# Variants of an antibody Fv against a polymer-forming cytoskeletal protein

The site on this polymer-forming cytoskeletal protein from Flavobacteriaceae posed a problem of polar matching. Formed mostly by strands, it mixed acidic and basic side chains with glutamines, glycines and a tyrosine, so a binder had to accommodate both charges and replace the hydrogen bonds of displaced water.

Target: MKRDKKLDSSSIQNIISPSTRVKGDFSSNGDIRVDGYLEGTVKTSGKVVVGKDGQIVGKLECTSAYFEGAFQGEMKIENTLTLKASAKIEGDVVTEKLMVEPGAIFNVSCVMKSTVKDLKGDAKTQKTA

Starting Fv: VH: QVQLQESGPGLVKPSETLSLTCTVSGFPIGISPIHWVRQAPGKGLEWLGVIYPKGDTEYNTPFTSRLTISVDTSKNQFSLKLSSVTAADTAVYYCARQYYHSLEHWGQGTLVTVSS VL: EIVLTQSPDFQSVTPKEKVTITCRASQSVGSDLHWYQQKPDQSPKLLIKHASTLQSGIPSRFSGSGSGTDFTLTINSLEAEDAATYYCQQSHTSPPTFGQGTKLEIK

A model of the two together, with the target as the first chain:
């Protein structure tokens, strides 16, 4: 397989091919690209990219996620969830930021995290009532 | 709402092929696995197989030589074919939608009787 | 193949009593154990998913517990409408399998 044209294409450490089906738990500290079917709990401190043919069913926990494909279950995203027009998402979502292109199917209960900086011991933070 | 509806002939002759259709609505086709489960009269539930969103299948071991599960996405229809049937294949046949890890939505079932 | 053994096979129960049904797996299924209710001439209905999560629309008198190999479905204060056959089902390992069923009747 040829490497990405980008200088650091190896930042994606885990790739699930389109022909692959995985049932089980998948844990990593690296980025994950899913182009196949993954059923179970996916947990990483990295980013998750689900390609147009990819799908995750179950639980997803990661820093940021980018979907062209499908998801069903519960996801907890620390920073940004991005849904492209082809994305199909069902279930429960917790994320700090949400970006949704027109055309995405987004049948979810979504909770947007609002980060209020803890002000104890931090005199620089402005307060609002 | 999610709906699944099985249909097909109620009577099939021995040695012939049982052919059923499951018509679905209320969810995006191609994101949920669809399972087939049957129940012989007075008996428990027997898992037959599943078709995954990308079209690949898994079949319960006793049925691998006789069972075909397929999908027609343009019609929102899933199909089950069971060849070489005997009286032992008399059952109510269900299709069910997998959501998360469980079979959350079931069709009403259709009785198929295998008899001469 | 994971065998699920339910106990009892059959139970005749007085209304308002507590009912306990067990499901034992031949090997660990984690929390991937689900409970279904089937009334006569009806399709199965999901009651409890992931061992202990009550499905939306199911009365709170139903509860589930357990993990690994030993699971319990509890009906607190049985009602007449709860007369049915109950099945456990595991989704941990292919093929998915069902318990043999537990039939509850009302005295």

All structures and binding outcomes described here were computed, not measured. Residues were numbered sequentially along each chain.

In the starting model, VH CDR-H1 lay against target Q55, A70, Q72, K88 and E90. CDR-H2 met target R21, Y37 and nearby loops, while CDR-H3 reached target E39, Q72 and E90. Each step was compared with the parent, the best design up to that point.

## Step 1: VH P28D

Carrying VH P28D, the Fv was predicted to bind better and became the parent. The CDR-H1 proline had only grazed target K88, E90 and I105, whereas aspartate lay against K88 and formed a salt bridge with it. This charge pairing probably outweighed the loss of packing between VH E58 and target R21.

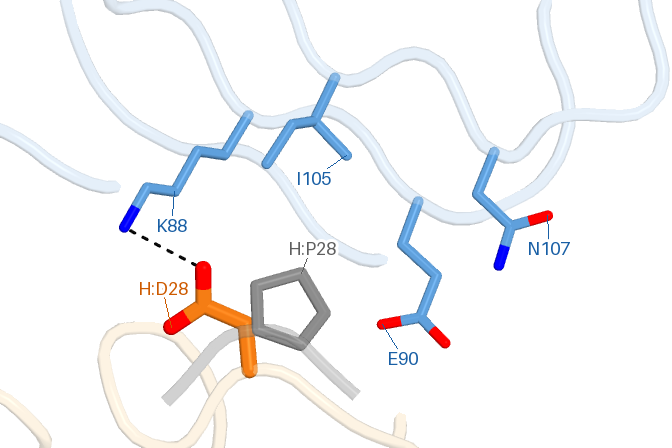
VH P28D beside target K88, E90 and I105, with the old side chain gray, the new one orange and target residues blue. Here and below, any dashes link polar atoms that lie close in one sampled model; some don't hold up in repeat predictions, and the text doesn't count them.

## Step 2: VH S32T+R97L

With VH S32T+R97L, the modelled interaction was severely undermined, and the parent was kept. In CDR-H1, threonine lost the serine's hydrogen bond to target Q72. In CDR-H3, leucine gave up the arginine's salt bridge to target E90 and found no lasting contact. Either polar loss could have contributed.

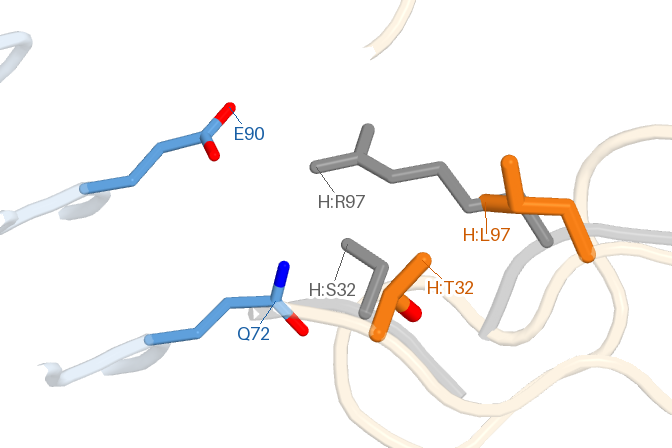
VH S32T+R97L with target Q72 and E90.

## Step 3: VH Q98R+E104A

VH Q98R+E104A was computed to be strongly destabilizing for binding and was dropped. In CDR-H3, VH Q98 had hydrogen-bonded to target E39. Arginine formed a salt bridge there and a hydrogen bond to target Y37, but brought its positive charge near target K23. VH position 104 made no steady contact before or after.

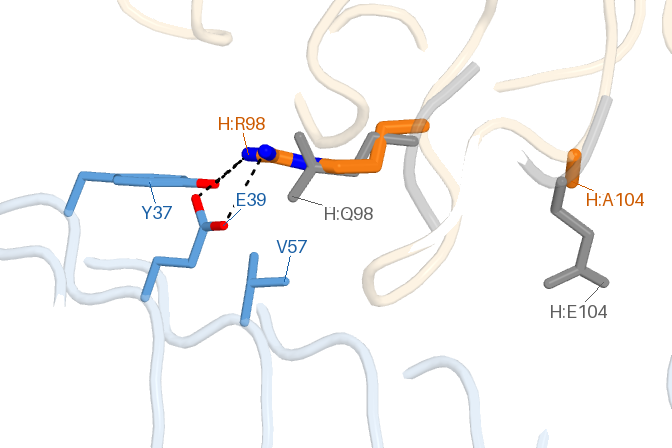
VH Q98R+E104A with target Y37, E39 and V57.

## Step 4: VH D28S+P33I

VH D28S+P33I was expected to make binding much weaker, so the parent stood. Serine removed the salt bridge to target K88, while isoleucine pressed against target Y37, which proline had only brushed. Beyond these CDR-H1 mutations, VH S32 and Y100 lost hydrogen bonds to target Q72. New polar contacts from VH Y52 and E58 to target K23 apparently did not compensate.

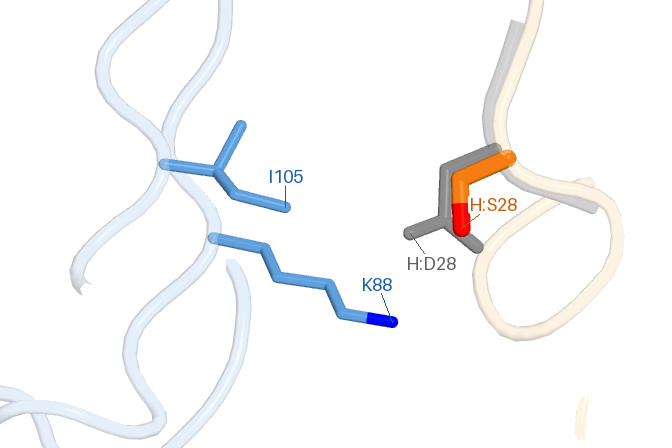
VH D28S with target K88 and I105.

## Step 5: VH Q98R

Assessed alone, VH Q98R gave a large predicted loss and was discarded. Arginine again exchanged the hydrogen bond to target E39 for a salt bridge and bonded to target Y37. The mutation thus did harm without VH E104A or a close approach to target K23, and its favorable-looking contacts did not explain why.

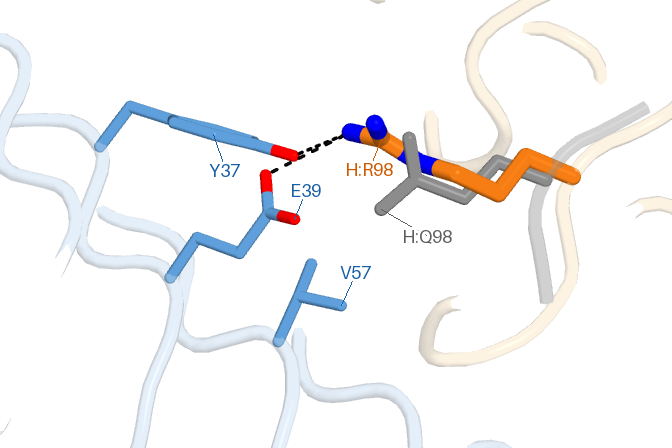
VH Q98R with target Y37, E39 and V57.

## Step 6: VH I31V

The prediction was that VH I31V left binding about unchanged, and the parent was retained. The smaller CDR-H1 residue kept its backbone hydrogen bond to target Q55 and its contact with K88, but withdrew from A70 and E90. A new backbone bond to target Q72, with polar contacts from VH Y52 and E58 to target K23, may have offset that loss.

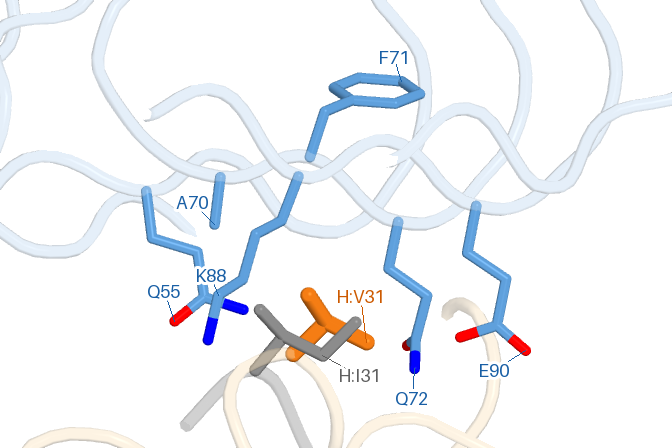
VH I31V with target Q55, A70, Q72, K88 and E90.

## Step 7: VH R97Y

Carrying VH R97Y, the Fv was predicted to bind worse than the parent and was set aside. Tyrosine traded the salt bridge to target E90 for a hydrogen bond to target Q72. Among other shifts, VH I31 moved from target A70 to Q72, and VH Y100 left target G73. A neutral side chain seemed a poor substitute for the charge pair, consistent with step 2.

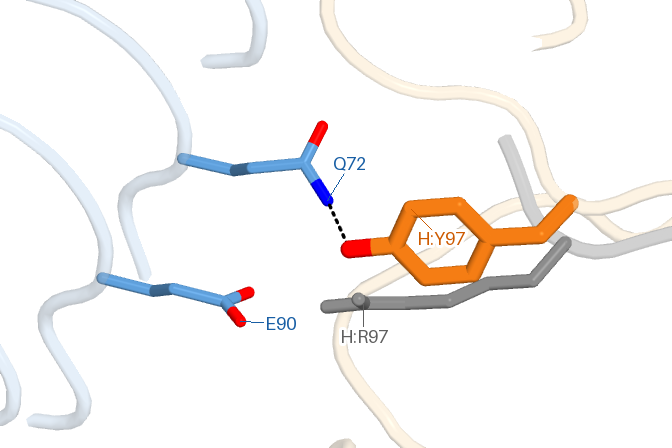
VH R97Y with target Q72 and E90.

## Step 8: VH Q98V

Owing to VH Q98V, the computed interaction was weakened, and the parent remained. Valine could not hydrogen-bond to target E39, although its backbone bonded to target Q72, and VH Y52 and E58 engaged target K23. Together with the arginine result, this suggested that the position suited a neutral polar side chain of glutamine's reach.

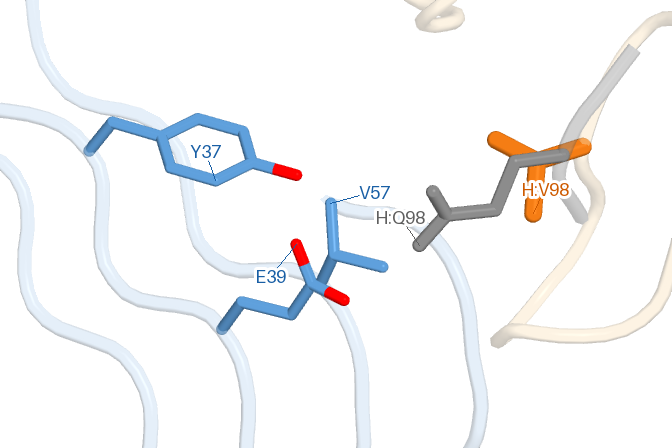
VH Q98V with target Y37, E39 and V57.

## Step 9: VH P53E

VH P53E was modelled as strongly destabilizing for binding and was rejected. The CDR-H2 proline had rested on target Y37; glutamate lay against target Q55 instead. The backbones of VH I31 and Q98 gained bonds to target Q72, but losing the ring-to-ring contact, or proline's restraint on the loop, may have mattered more.

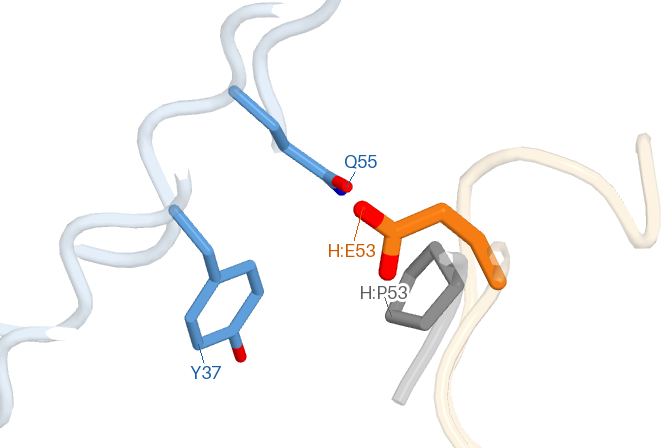
VH P53E with target Y37 and Q55.

## Step 10: VH P33S

VH P33S was expected to make binding stronger and joined P28D in the parent. Serine, like proline, only skimmed target Y37. Elsewhere, VH K54 and Y99 regained hydrogen bonds to the backbones of target D35 and G91, respectively, while VH S32 lost its bond to target Q72. The benefit was probably indirect, perhaps through a more flexible CDR-H1.

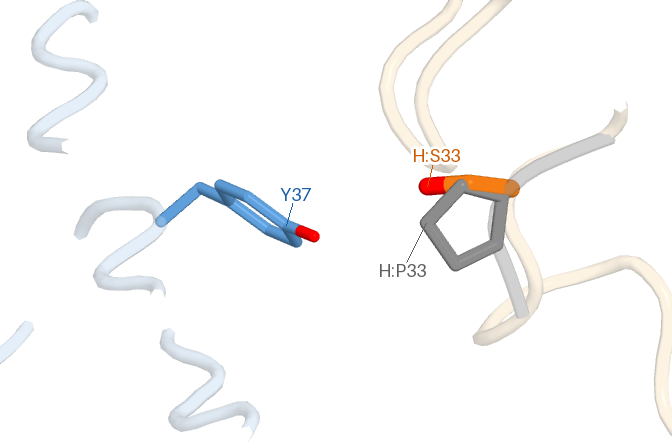
VH P33S with target Y37.

## Step 11: VH Q98R

Assessed on the new parent, VH Q98R gave a predicted loss and was not kept. Arginine replaced glutamine's hydrogen bond to target E39 with packing and a salt bridge, while VH H101 ceased to pack there. Although VH S32 and Y52 gained contacts, VH E58 lost its salt bridge to target R21 and VL S91 its backbone bond to target K23. The longer side chain may have unsettled the surrounding interface.

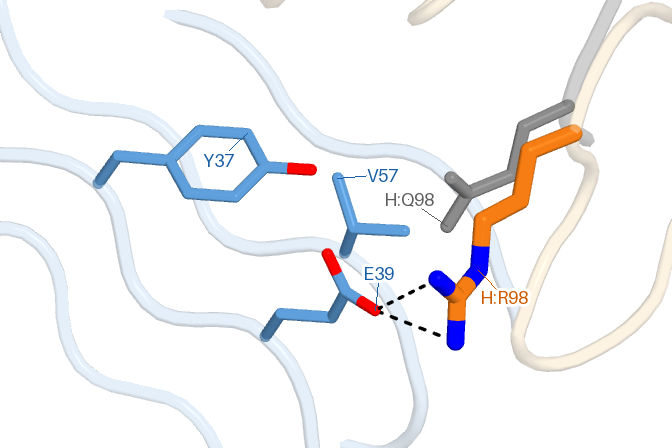
VH Q98R beside target Y37, E39 and V57.

## Step 12: VH H101R

The model suggested that VH H101R left binding much the same, so histidine stayed. Both residues lay against target E39 from CDR-H3, and arginine added a salt bridge to it and contact with target G40. Lost packing of VH D28 on target K88 and VH Y99 on target Q72 may have cancelled these gains.

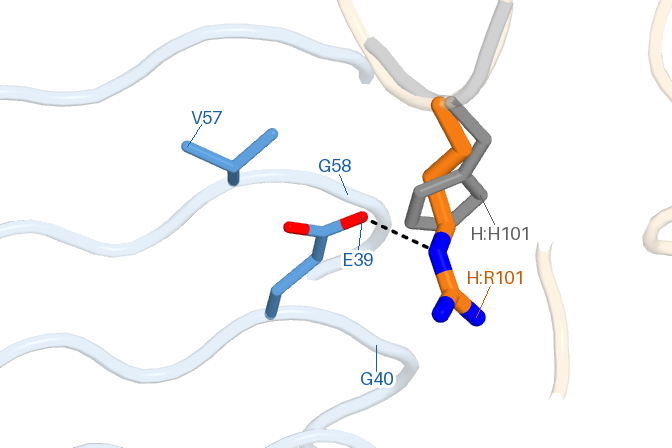
VH H101R with target E39 and G40.

## Step 13: VH G30S+Y100V

Carrying VH G30S+Y100V, the Fv was predicted to bind better, and both mutations entered the parent. In CDR-H1, serine hydrogen-bonded to target K88, where glycine had made no stable contact. In CDR-H3, tyrosine had covered target G58, G73 and E74, whereas the compact valine settled on Q72 and G73. The added hydroxyl, the altered packing or both could have helped.

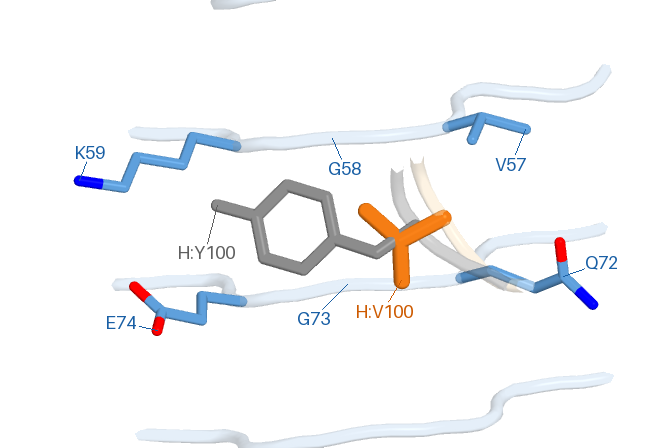
VH Y100V with target G58, Q72, G73 and E74.

## Step 14: VH S32A+V100Y

With VH S32A+V100Y, the modelled interaction was greatly weakened, and the parent was unchanged. Alanine lost the serine's faint contact with target Q72, while tyrosine left Q72 and returned to target G58, G73 and E74. Both mutations reduced contact with the same glutamine, a possible cause, but their effects were not separated.

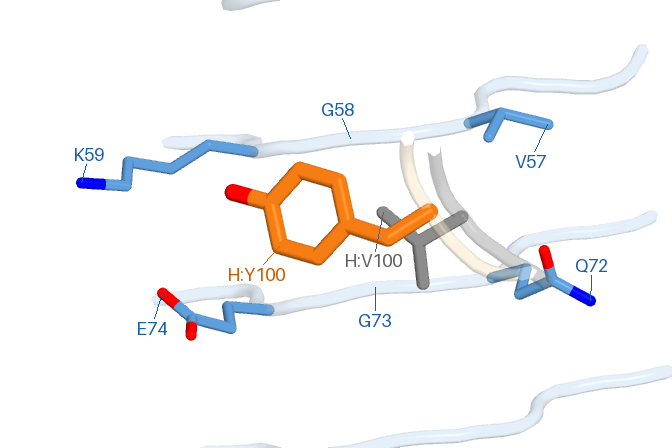
VH V100Y with target G58, Q72, G73 and E74.

## Step 15: VH I31N+Y99T

VH I31N+Y99T was computed to be destabilizing for binding and was not adopted. Asparagine preserved the backbone bond to target Q55 but lost isoleucine's packing against A70, K88 and E90. In CDR-H3, threonine lost the tyrosine's contacts with target Q72 and E90. The bond from VH S30 to target K88 also disappeared. Reduced nonpolar coverage was a plausible cause.

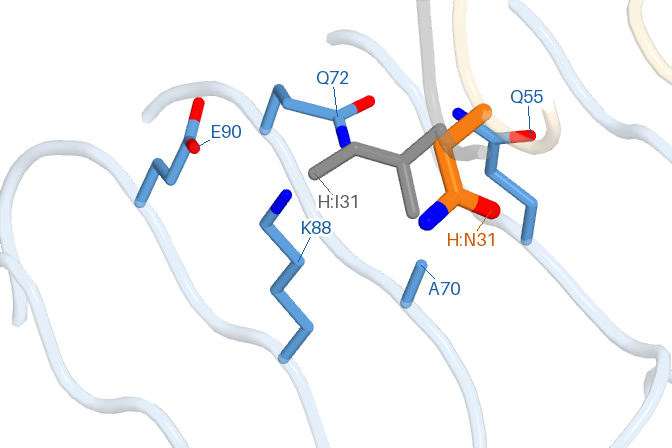
VH I31N with target Q55, A70, K88 and E90.

## The best design and the preferences of the site

The best design carried VH P28D+G30S+P33S+Y100V and was predicted to bind far better than the starting Fv, with a confidently modelled interface.

Final Fv: VH: QVQLQESGPGLVKPSETLSLTCTVSGFDISISSIHWVRQAPGKGLEWLGVIYPKGDTEYNTPFTSRLTISVDTSKNQFSLKLSSVTAADTAVYYCARQYVHSLEHWGQGTLVTVSS VL: EIVLTQSPDFQSVTPKEKVTITCRASQSVGSDLHWYQQKPDQSPKLLIKHASTLQSGIPSRFSGSGSGTDFTLTINSLEAEDAATYYCQQSHTSPPTFGQGTKLEIK

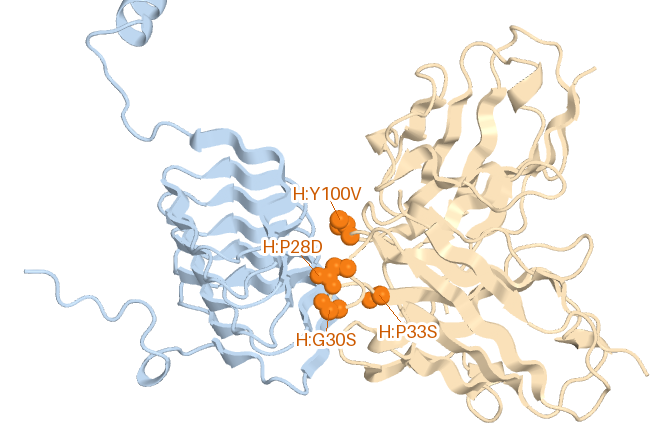
The final complex, with the target pale blue, the binder pale orange and side chains that differ from the start as orange spheres.

The predictions favored matched charges: an acid at VH 28 facing target K88, and arginine at VH 97 facing target E90. They preferred glutamine at VH 98 for target E39, proline at VH 53 against target Y37, and serine over proline at VH 33. VH S30 and V100 were favored as a pair. VH 31 accepted isoleucine or valine, and VH 101 histidine or arginine. VH Y52, K54, D56 and E58 also carried the interface, the two acids pairing with target R21, but were never varied.

The predictions argued against arginine or valine at VH 98, loss of the positive charge at VH 97, and glutamate at VH 53. Replacing VH S32 or Y99 was disfavored too, though tested only alongside other mutations. Overall, they favored preserving the existing polar and packing contacts while engaging target K88, since an added salt bridge to target E39 brought no predicted gain.